A binder for this site must cover hydrophobic side chains spread over a helix, several strands and a long loop, while accommodating the backbone groups and charged residues among them. The target is PiggyBac transposable element-derived protein 3 from Trichinella, possibly a single domain of it. All structures and binding effects described here are computed, and none is measured.

Target sequence: MDQNHPDYDRFYEIRPLIESIRKTCLEETPGELQSVDEHIIPYKGRCKMKYYNPRKPDKWGLKVIARCGKNAFVHDFWMCDGMAPKVENSIGFFAADVFVKRCRSTRGTKFFFDNYFAFLELQEALLRDGIHSVATIQSNRLRGCPVMPSNELKGKGRGASDFCCTRDNKLCVVKWFDNREVILASTYKCVDPVQPVRRWDKRQRQFIDIPCPQIVKEYN

The starting design is an 86-residue minibinder: QRRRRRKLFLFIKKKKNKNGETVVNVYLYTLHYEDKKVREVTIQTFTYVFDPKTKDYKLIHPDLYIRPIDDDDDDDDLFLFLEAEQ

This is the structural model for those sequences.
Amino acid sequence: MDQNHPDYDRFYEIRPLIESIRKTCLEETPGELQSVDEHIIPYKGRCKMKYYNPRKPDKWGLKVIARCGKNAFVHDFWMCDGMAPKVENSIGFFAADVFVKRCRSTRGTKFFFDNYFAFLELQEALLRDGIHSVATIQSNRLRGCPVMPSNELKGKGRGASDFCCTRDNKLCVVKWFDNREVILASTYKCVDPVQPVRRWDKRQRQFIDIPCPQIVKEYN
Amino acid sequence: QRRRRRKLFLFIKKKKNKNGETVVNVYLYTLHYEDKKVREVTIQTFTYVFDPKTKDYKLIHPDLYIRPIDDDDDDDDLFLFLEAEQ
């Protein structure tokens, strides 16, 4: 930060306070369900929230990965340096650090996150610490998992799914075709029980029921 | 329940107490959106006293406040609540 910047002294002081806030948040015992998301937190003190437009994206602030529980209670966050670029694998390190520091853990904690940071090794690492998860996974992160190719799945029509489990049966990967393909991985949910979900069908101009794997219902 | 439907804000207010100690009030707001409207505000509040010898902040009180936002609520009530904590 430029030492001639008007906020230089305030930025220097805020770093220890931010860490104190993080430690205070972390001490709250988490419930069963936890989500992990990226956020930008505005930190300029004279910002008038009365005129905040929720549809306008923020461009300035503290970039964090936040772990939230019920009622969006922030339990922990990891600060990214400034406007830091995307860092693959950073969520894996952050998640592991969070779990090591949880001395007040509850049984069967379940984590929910998206494909931006998710990979199978992360979910395996979480399970080794007794923590289950459900996440969307990018297709290039499947580590050669032999699930049906996407074009074949699409050819089977809306509601089609395929799955693959690791040899030890600890991790299940599911592809499901709705309007687009969804790829999910979990350490505690897979396909069964399959249940219907209502979807609007534009061709028929009516709602139809399509099969929905349990992992998809769990994630939504 | 969509994770991307949240917005976080952090407000920090410093003052001196009667003993000359720096007191820092922190307000972490989480705005919950449905259909692009704010439906709930969760507020985590923290009061710290700064120790200049150790350069640490000693926590006095964490607190939690949750306010549902109805369609009929006045938007000024939401922003009055947020503005007062600066």

Each mutant is made from the reference, meaning the best design so far, and compared with it. All substitutions are in the binder.

## Mutant 1: positions 33 and 44

In p.Tyr33Ile/p.Gln44Arg, the original strand 2 tyrosine rests on target Pro54, while the strand 3 glutamine contacts target Phe73 and Val74 and hydrogen-bonds to the latter's backbone. Predicted binding is stronger, and this mutant becomes the reference.

Ile33 only grazes target Tyr52, while Arg44 keeps the Phe73 contact and the backbone bond. The binder shifts, and its Arg6 loses polar contacts with target Ser35 and Asp37. These contacts do not explain the gain, and neither substitution can be credited alone.

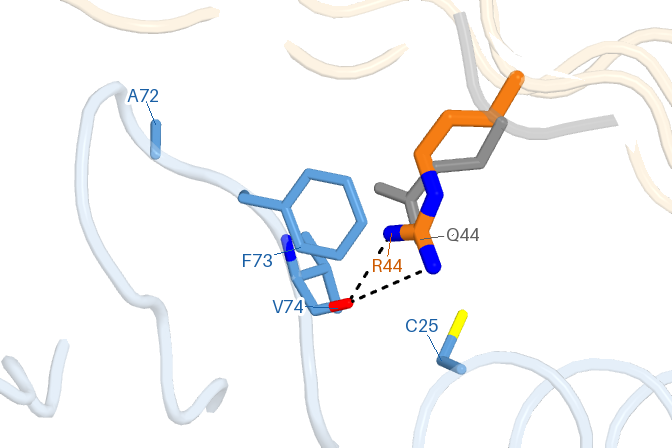
The p.Gln44Arg site, with the old side chain in gray, the new one in orange, and target Cys25, Ala72, Phe73 and Val74 in blue. Only one of the repeated predictions is pictured each time, with dashes for its possible hydrogen bonds; a bond that most other predictions lack is treated as absent in the text.

## Mutant 2: position 9

The substitution p.Phe9Leu replaces a strand 1 ring lying against target Pro42, Met49 and Tyr52. Predicted binding is essentially unchanged, and the reference stays. Leu9 retains only Pro42, while a shift brings binder His32 onto target Ala72. The ring appears dispensable, although the new contact may compensate for it.

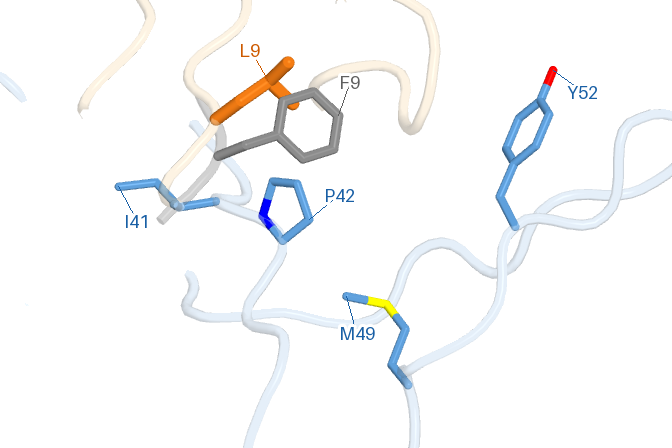
Close-up of p.Phe9Leu with target Pro42, Met49 and Tyr52.

## Mutant 3: positions 11 and 46

Next, p.Phe11Trp/p.Phe46Gln changes a strand 1 ring touching target Arg46 and a strand 3 ring covering target Ile21, Thr24 and Cys25. The mutant comes out far behind in the prediction, with no reliable bound arrangement. Placing a polar amide on a largely hydrophobic helix face is a plausible cause, but the bulkier tryptophan may also interfere.

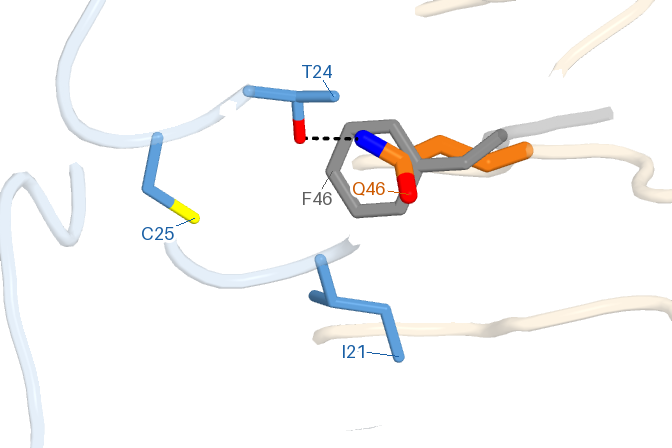
The p.Phe46Gln site beside target Ile21, Thr24 and Cys25.

## Mutant 4: positions 9 and 82

Both residues altered by p.Phe9Ile/p.Leu82Val touch target Met49: Leu82 from the binder's helix, and Phe9 from strand 1, where it also meets target Pro42 and Tyr52. The pair is inferior by the score. Ile9 keeps only Tyr52, while Val82 still reaches Met49. Since leucine is tolerated at position 9, isoleucine's branching near the backbone or the shorter helix residue seems a likelier cause than loss of the ring.

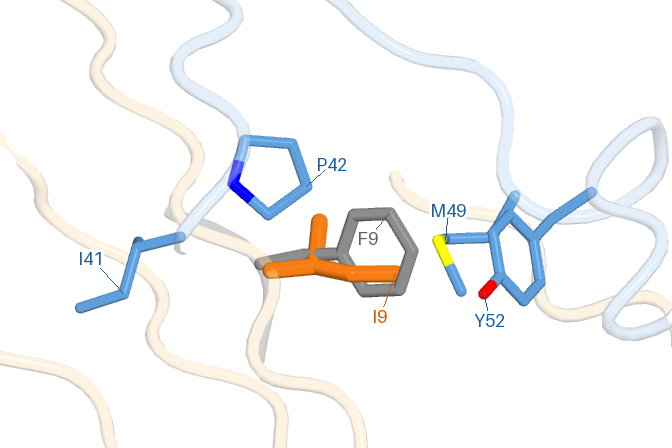
Target Pro42, Met49 and Tyr52 around p.Phe9Ile.

## Mutant 5: position 26

With p.Val26Met, a longer side chain replaces the strand 2 valine that sits against target Ile21. Predicted binding is much weaker. The binder cannot be placed with confidence, so its new contacts are unknown. The space against the target helix may be too tight for methionine, which also favors a strand less than valine does.

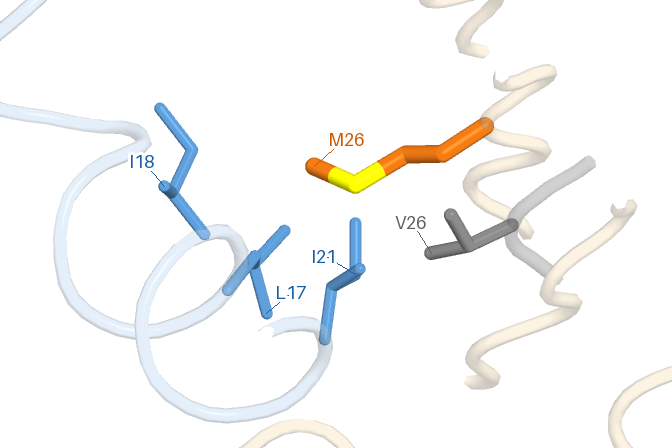
View of p.Val26Met with target Leu17, Ile18 and Ile21.

## Mutant 6: positions 7 and 10

The pair p.Lys7His/p.Leu10Trp lies in strand 1. Lys7 touches target Tyr52, while Leu10 meets target Ile21 and forms backbone-to-backbone hydrogen bonds with target Pro42 and Lys44. This mutant falls behind in the prediction.

His7 has no stable partner, and Trp10 reaches target Phe77 and Met79 without the backbone bonds. Binder Leu8 also loses target Ile41. The large indole may push the strand out of position, though the histidine's effect is not separated.

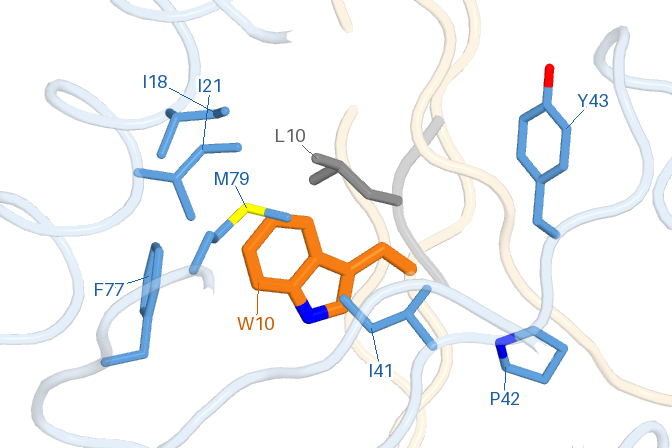
The p.Leu10Trp site among target Ile21, Pro42, Phe77 and Met79.

## Mutant 7: positions 8 and 26

In p.Leu8Phe/p.Val26Ile, the strand 1 leucine starts among target His39, Ile41 and Val74, and the strand 2 valine against target Ile21. The result is far inferior by the score, and no dependable complex emerges. Both side chains grow, which suggests crowding, although either could be responsible.

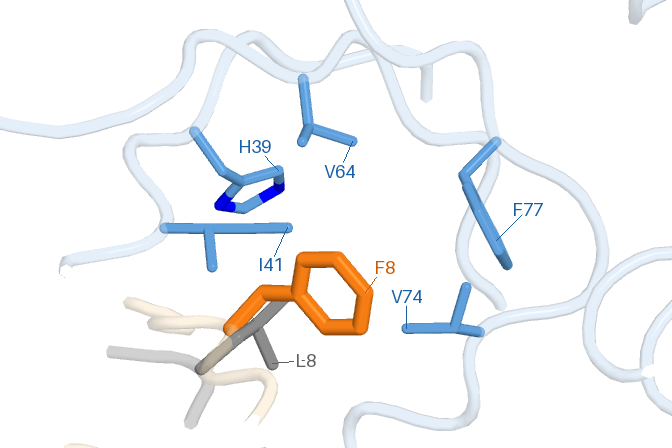
Close-up of p.Leu8Phe with target His39, Ile41 and Val74.

## Mutant 8: position 8

The single substitution p.Leu8Ile exchanges the leucine touching target His39, Ile41 and Val74 for its isomer. It comes out level in the prediction and is not carried forward. Ile8 keeps the same partners, although binder His32 slips off target Asn71. This position seems to accept different branching at equal volume.

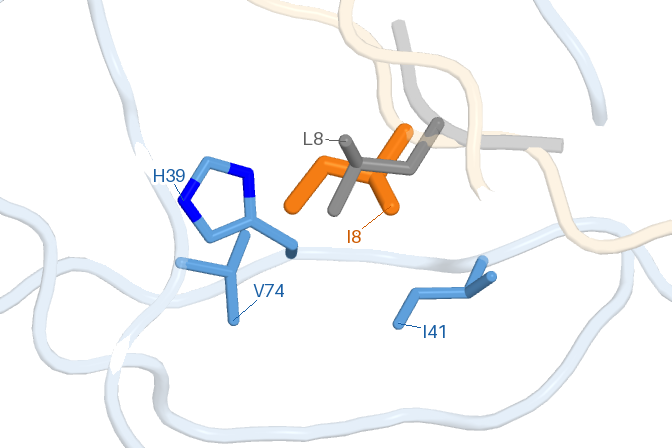
Target His39, Ile41 and Val74 around p.Leu8Ile.

## Mutant 9: position 11

On strand 1, p.Phe11Val removes the ring that leans on target Arg46. Predicted binding is about the same, so the reference stands. Val11 makes no lasting target contact, and binder Leu64 leaves target Phe73. The ring's contact therefore probably contributes little.

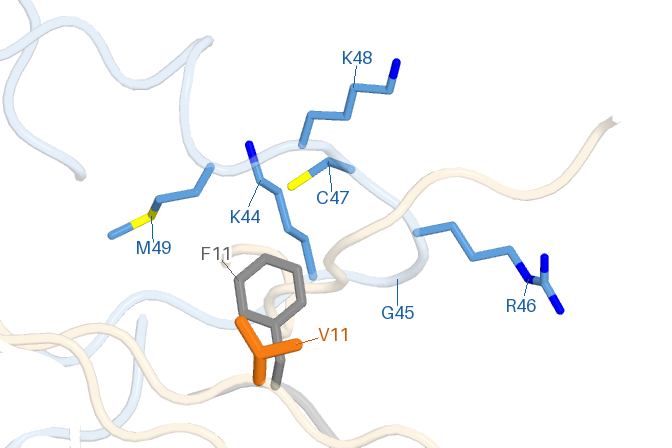
The p.Phe11Val site beside the target loop from Lys44 to Met49.

## Mutant 10: position 62

The proline replaced in p.Pro62Ile sits in strand 4 and has no consistent target partner. Predicted binding weakens. Ile62 reaches target Thr24, but the binder shifts: its Leu10 loses target Ile21, and its Arg3 approaches the like charge of target Arg199. These changes may outweigh the added packing and a new hydrogen bond from binder Arg6 to target Ser35.

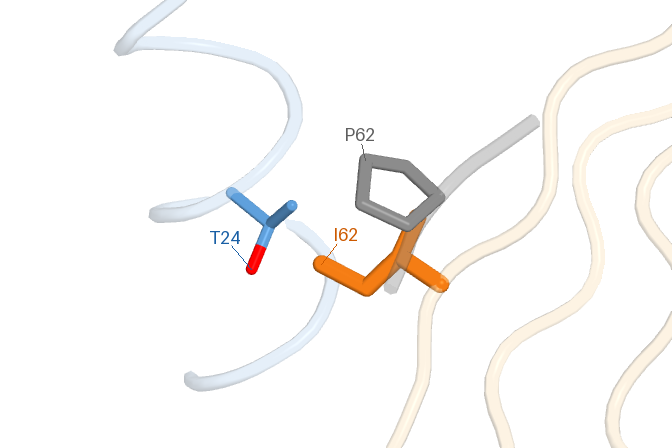
View of p.Pro62Ile with target Thr24.

## Mutant 11: positions 10 and 38

The mutant p.Leu10Met/p.Val38Thr alters the strand 1 leucine, which contacts target Ile21 and the backbone of target Pro42 and Lys44, and a strand 3 valine with no regular partner. It is inferior by the score.

Met10 merely brushes target Ile18, Ile21 and Phe77, and the backbone bonds disappear. Thr38 remains unengaged, and binder Leu8 loses target Val74. Poorer seating of strand 1 is a likely cause, though the threonine could also affect the binder's sheet.

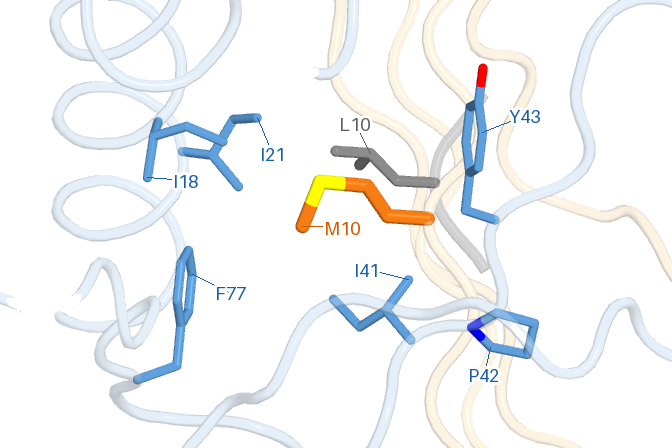
The p.Leu10Met site among target Ile18, Ile21, Pro42 and Phe77.

## Mutant 12: position 7

With p.Lys7Arg, the strand 1 residue lying against target Tyr52 keeps its positive charge. Mutant and reference are comparable by the score, and the lysine is retained. Arg7 makes only glancing contact with target Tyr52 and Pro57, so its guanidinium group apparently finds nothing useful to add.

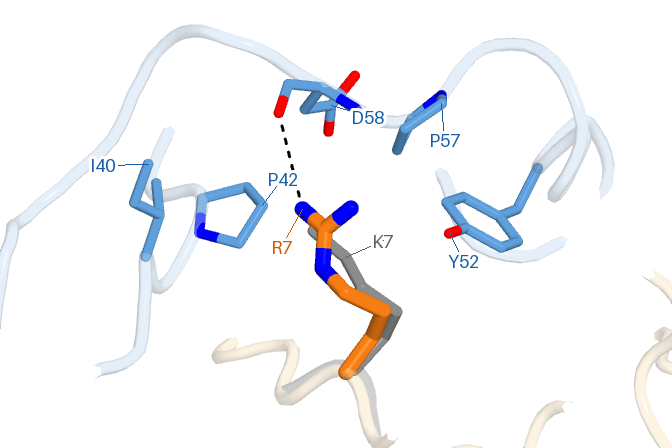
Close-up of p.Lys7Arg with target Tyr52, Pro57 and Asp58.

## Mutant 13: positions 10 and 31

The substitutions p.Leu10Ala/p.Leu31Ser shorten the backbone-bonded strand 1 leucine on target Ile21 and a strand 2 leucine on target Tyr52. Predicted binding is far weaker, and the binder's placement becomes uncertain. Removing so much hydrophobic surface could undermine the interface or the fold, and the loss cannot be assigned to either position.

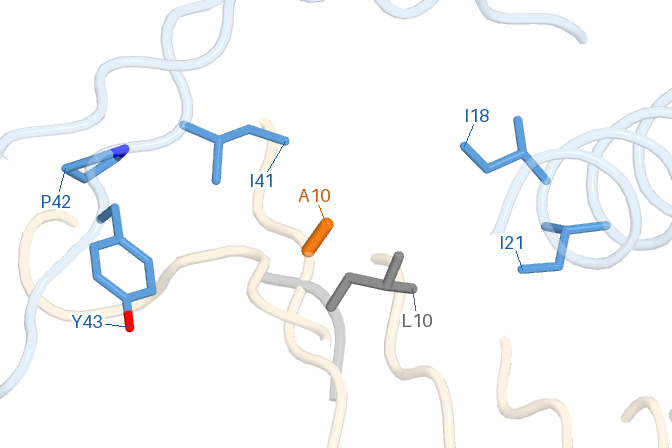
Target Ile18, Ile21, Ile41 and Pro42 around p.Leu10Ala.

## Mutant 14: position 29

In strand 2, p.Tyr29Phe takes the hydroxyl off a ring that contacts target Met49. The mutant comes out behind in the prediction. Phe29 has no persistent target contact, and the binder moves so that its Val38 meets target Pro54. The hydroxyl may help position the ring, but no hydrogen bond to the target accounts for the effect.

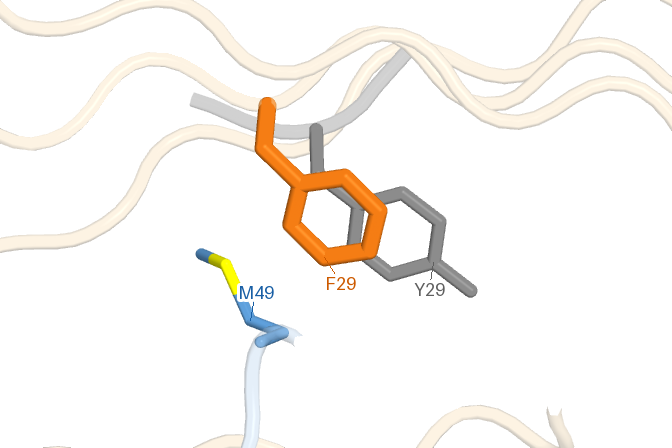
The p.Tyr29Phe site beside target Met49.

## Mutant 15: position 62

The substitution p.Pro62Lys puts a flexible, positive side chain in place of the strand 4 proline, which lacks a stable target contact. This mutant is superior by the score and becomes the reference.

Lys62 forms salt bridges with target Glu27 and Glu28. As the binder shifts, its Lys7 gains target Pro42 and a hydrogen bond to the backbone of target Ile40, and its Phe79 meets target Lys50. Because isoleucine here weakens predicted binding, charge pairing is a more likely explanation than simply removing proline.

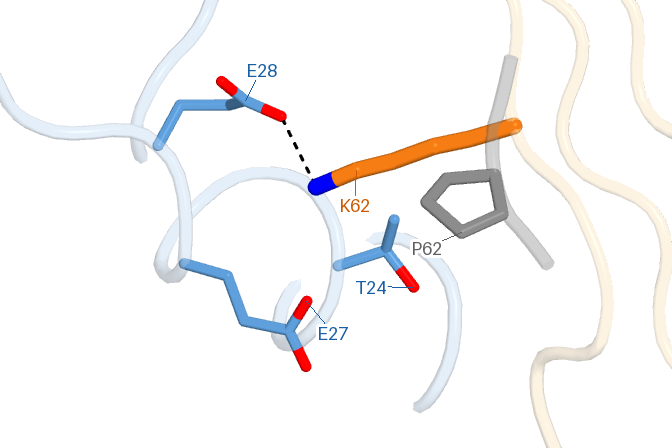
View of p.Pro62Lys with target Thr24, Glu27 and Glu28.

## Mutant 16: positions 6 and 44

In p.Arg6Met/p.Arg44Ala, the strand 1 arginine starts against target Asn71 and Ala72, while the strand 3 arginine lies on target Phe73 and bonds to the backbone of target Val74. The prediction puts the mutant far behind.

Met6 keeps Ala72, whereas Ala44 scarcely reaches Phe73 and loses the hydrogen bond. Binder Lys7 loses target Ile40 and Pro42, and binder Leu8 loses target His39. Truncation at position 44 is a plausible cause, but it is not tested alone.

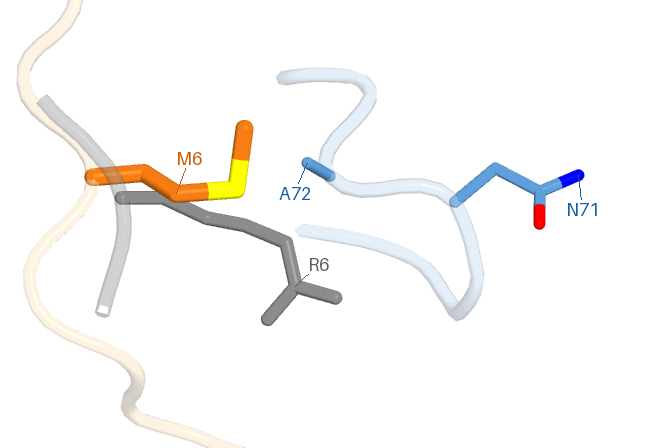
Close-up of p.Arg6Met with target Asn71 and Ala72.

## Mutant 17: position 48

The strand 3 tyrosine changed by p.Tyr48Leu covers target Leu17, Ser20 and Ile21, and hydrogen-bonds to target Thr24 and the Ser20 backbone. Predicted binding is weaker. Leu48 touches only Leu17, and binder Lys62 loses its bridge to target Glu27. New contacts from binder Thr42 and Ile66 to target Asn71 apparently cannot replace tyrosine's combination of a broad ring and a polar tip.

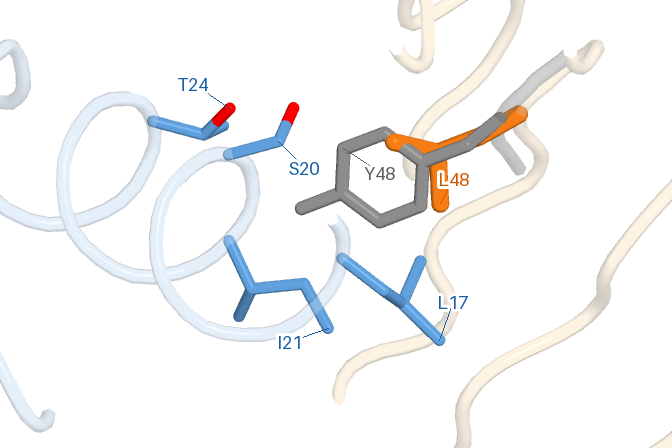
The p.Tyr48Leu site beside target Leu17, Ser20, Ile21 and Thr24.

## Mutant 18: positions 2 and 6

The pair p.Arg2Pro/p.Arg6Leu replaces a loop arginine with no settled partner and the strand 1 arginine on target Asn71 and Ala72. Predicted binding hardly changes, and the reference is kept.

Pro2 contacts target Leu33, Gln34, Ser35 and Gly69, with a backbone hydrogen bond to Ser35, and Leu6 meets target His39 and Ala72. The added contacts bring no net predicted gain. Arginine seems replaceable at position 6, unless the proline masks its loss.

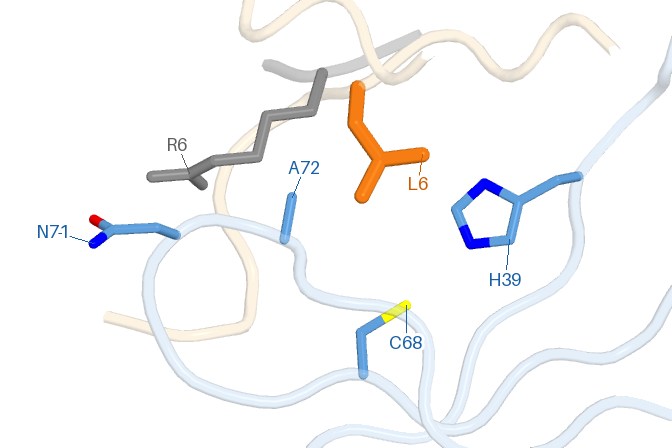
Target His39, Cys68, Asn71 and Ala72 around p.Arg6Leu.

## The best design and what the target favors

Mutant 15 is the best design overall, carrying p.Tyr33Ile/p.Gln44Arg/p.Pro62Lys. Its predicted binding is stronger than that of the starting design, and its interface is modelled with confidence.

Final sequence: QRRRRRKLFLFIKKKKNKNGETVVNVYLYTLHIEDKKVREVTIRTFTYVFDPKTKDYKLIHKDLYIRPIDDDDDDDDLFLFLEAEQ

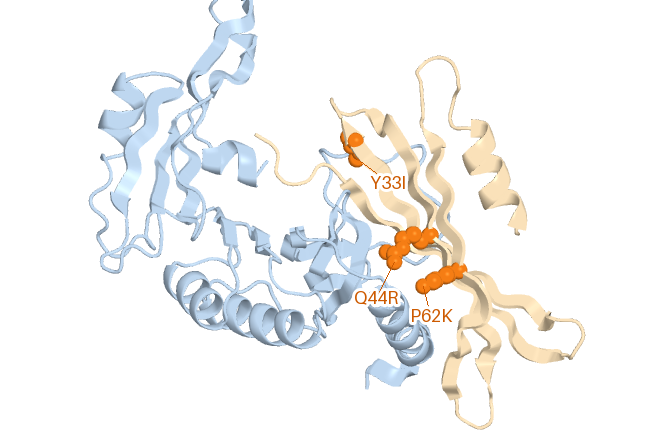
The final complex, with the target in pale blue, the binder in pale orange, and side chains that differ from the start as orange spheres.

The predictions favor a binder whose first strand hydrogen-bonds to the target backbone at Ile40 and Pro42, supported by modestly sized aliphatic side chains. Binder position 8 takes leucine or isoleucine, while Leu10 and Val26 are best kept against target Ile21. Methionine at position 26 is strongly disfavored. Every mutant that changes position 10 or enlarges position 8 also falls behind, although each carries a second substitution.

Along the target helix, the predictions favor binder Tyr48 for packing and hydrogen bonding, and probably Phe46 for hydrophobic cover. Lysine at binder position 62, facing target Glu27 and Glu28, is the only gain traced to a single substitution, and isoleucine there is disfavored. Binder position 44 appears to need a long polar side chain that reaches the backbone of target Val74, and position 29 favors tyrosine over phenylalanine beside target Met49.

There is more freedom at binder positions 7, 9 and 11, which individually accept arginine, leucine and valine, respectively. Overall, the predictions favor preserving the backbone bonds, pairing charges at the rim, and avoiding added bulk, truncation or polar side chains in the hydrophobic center.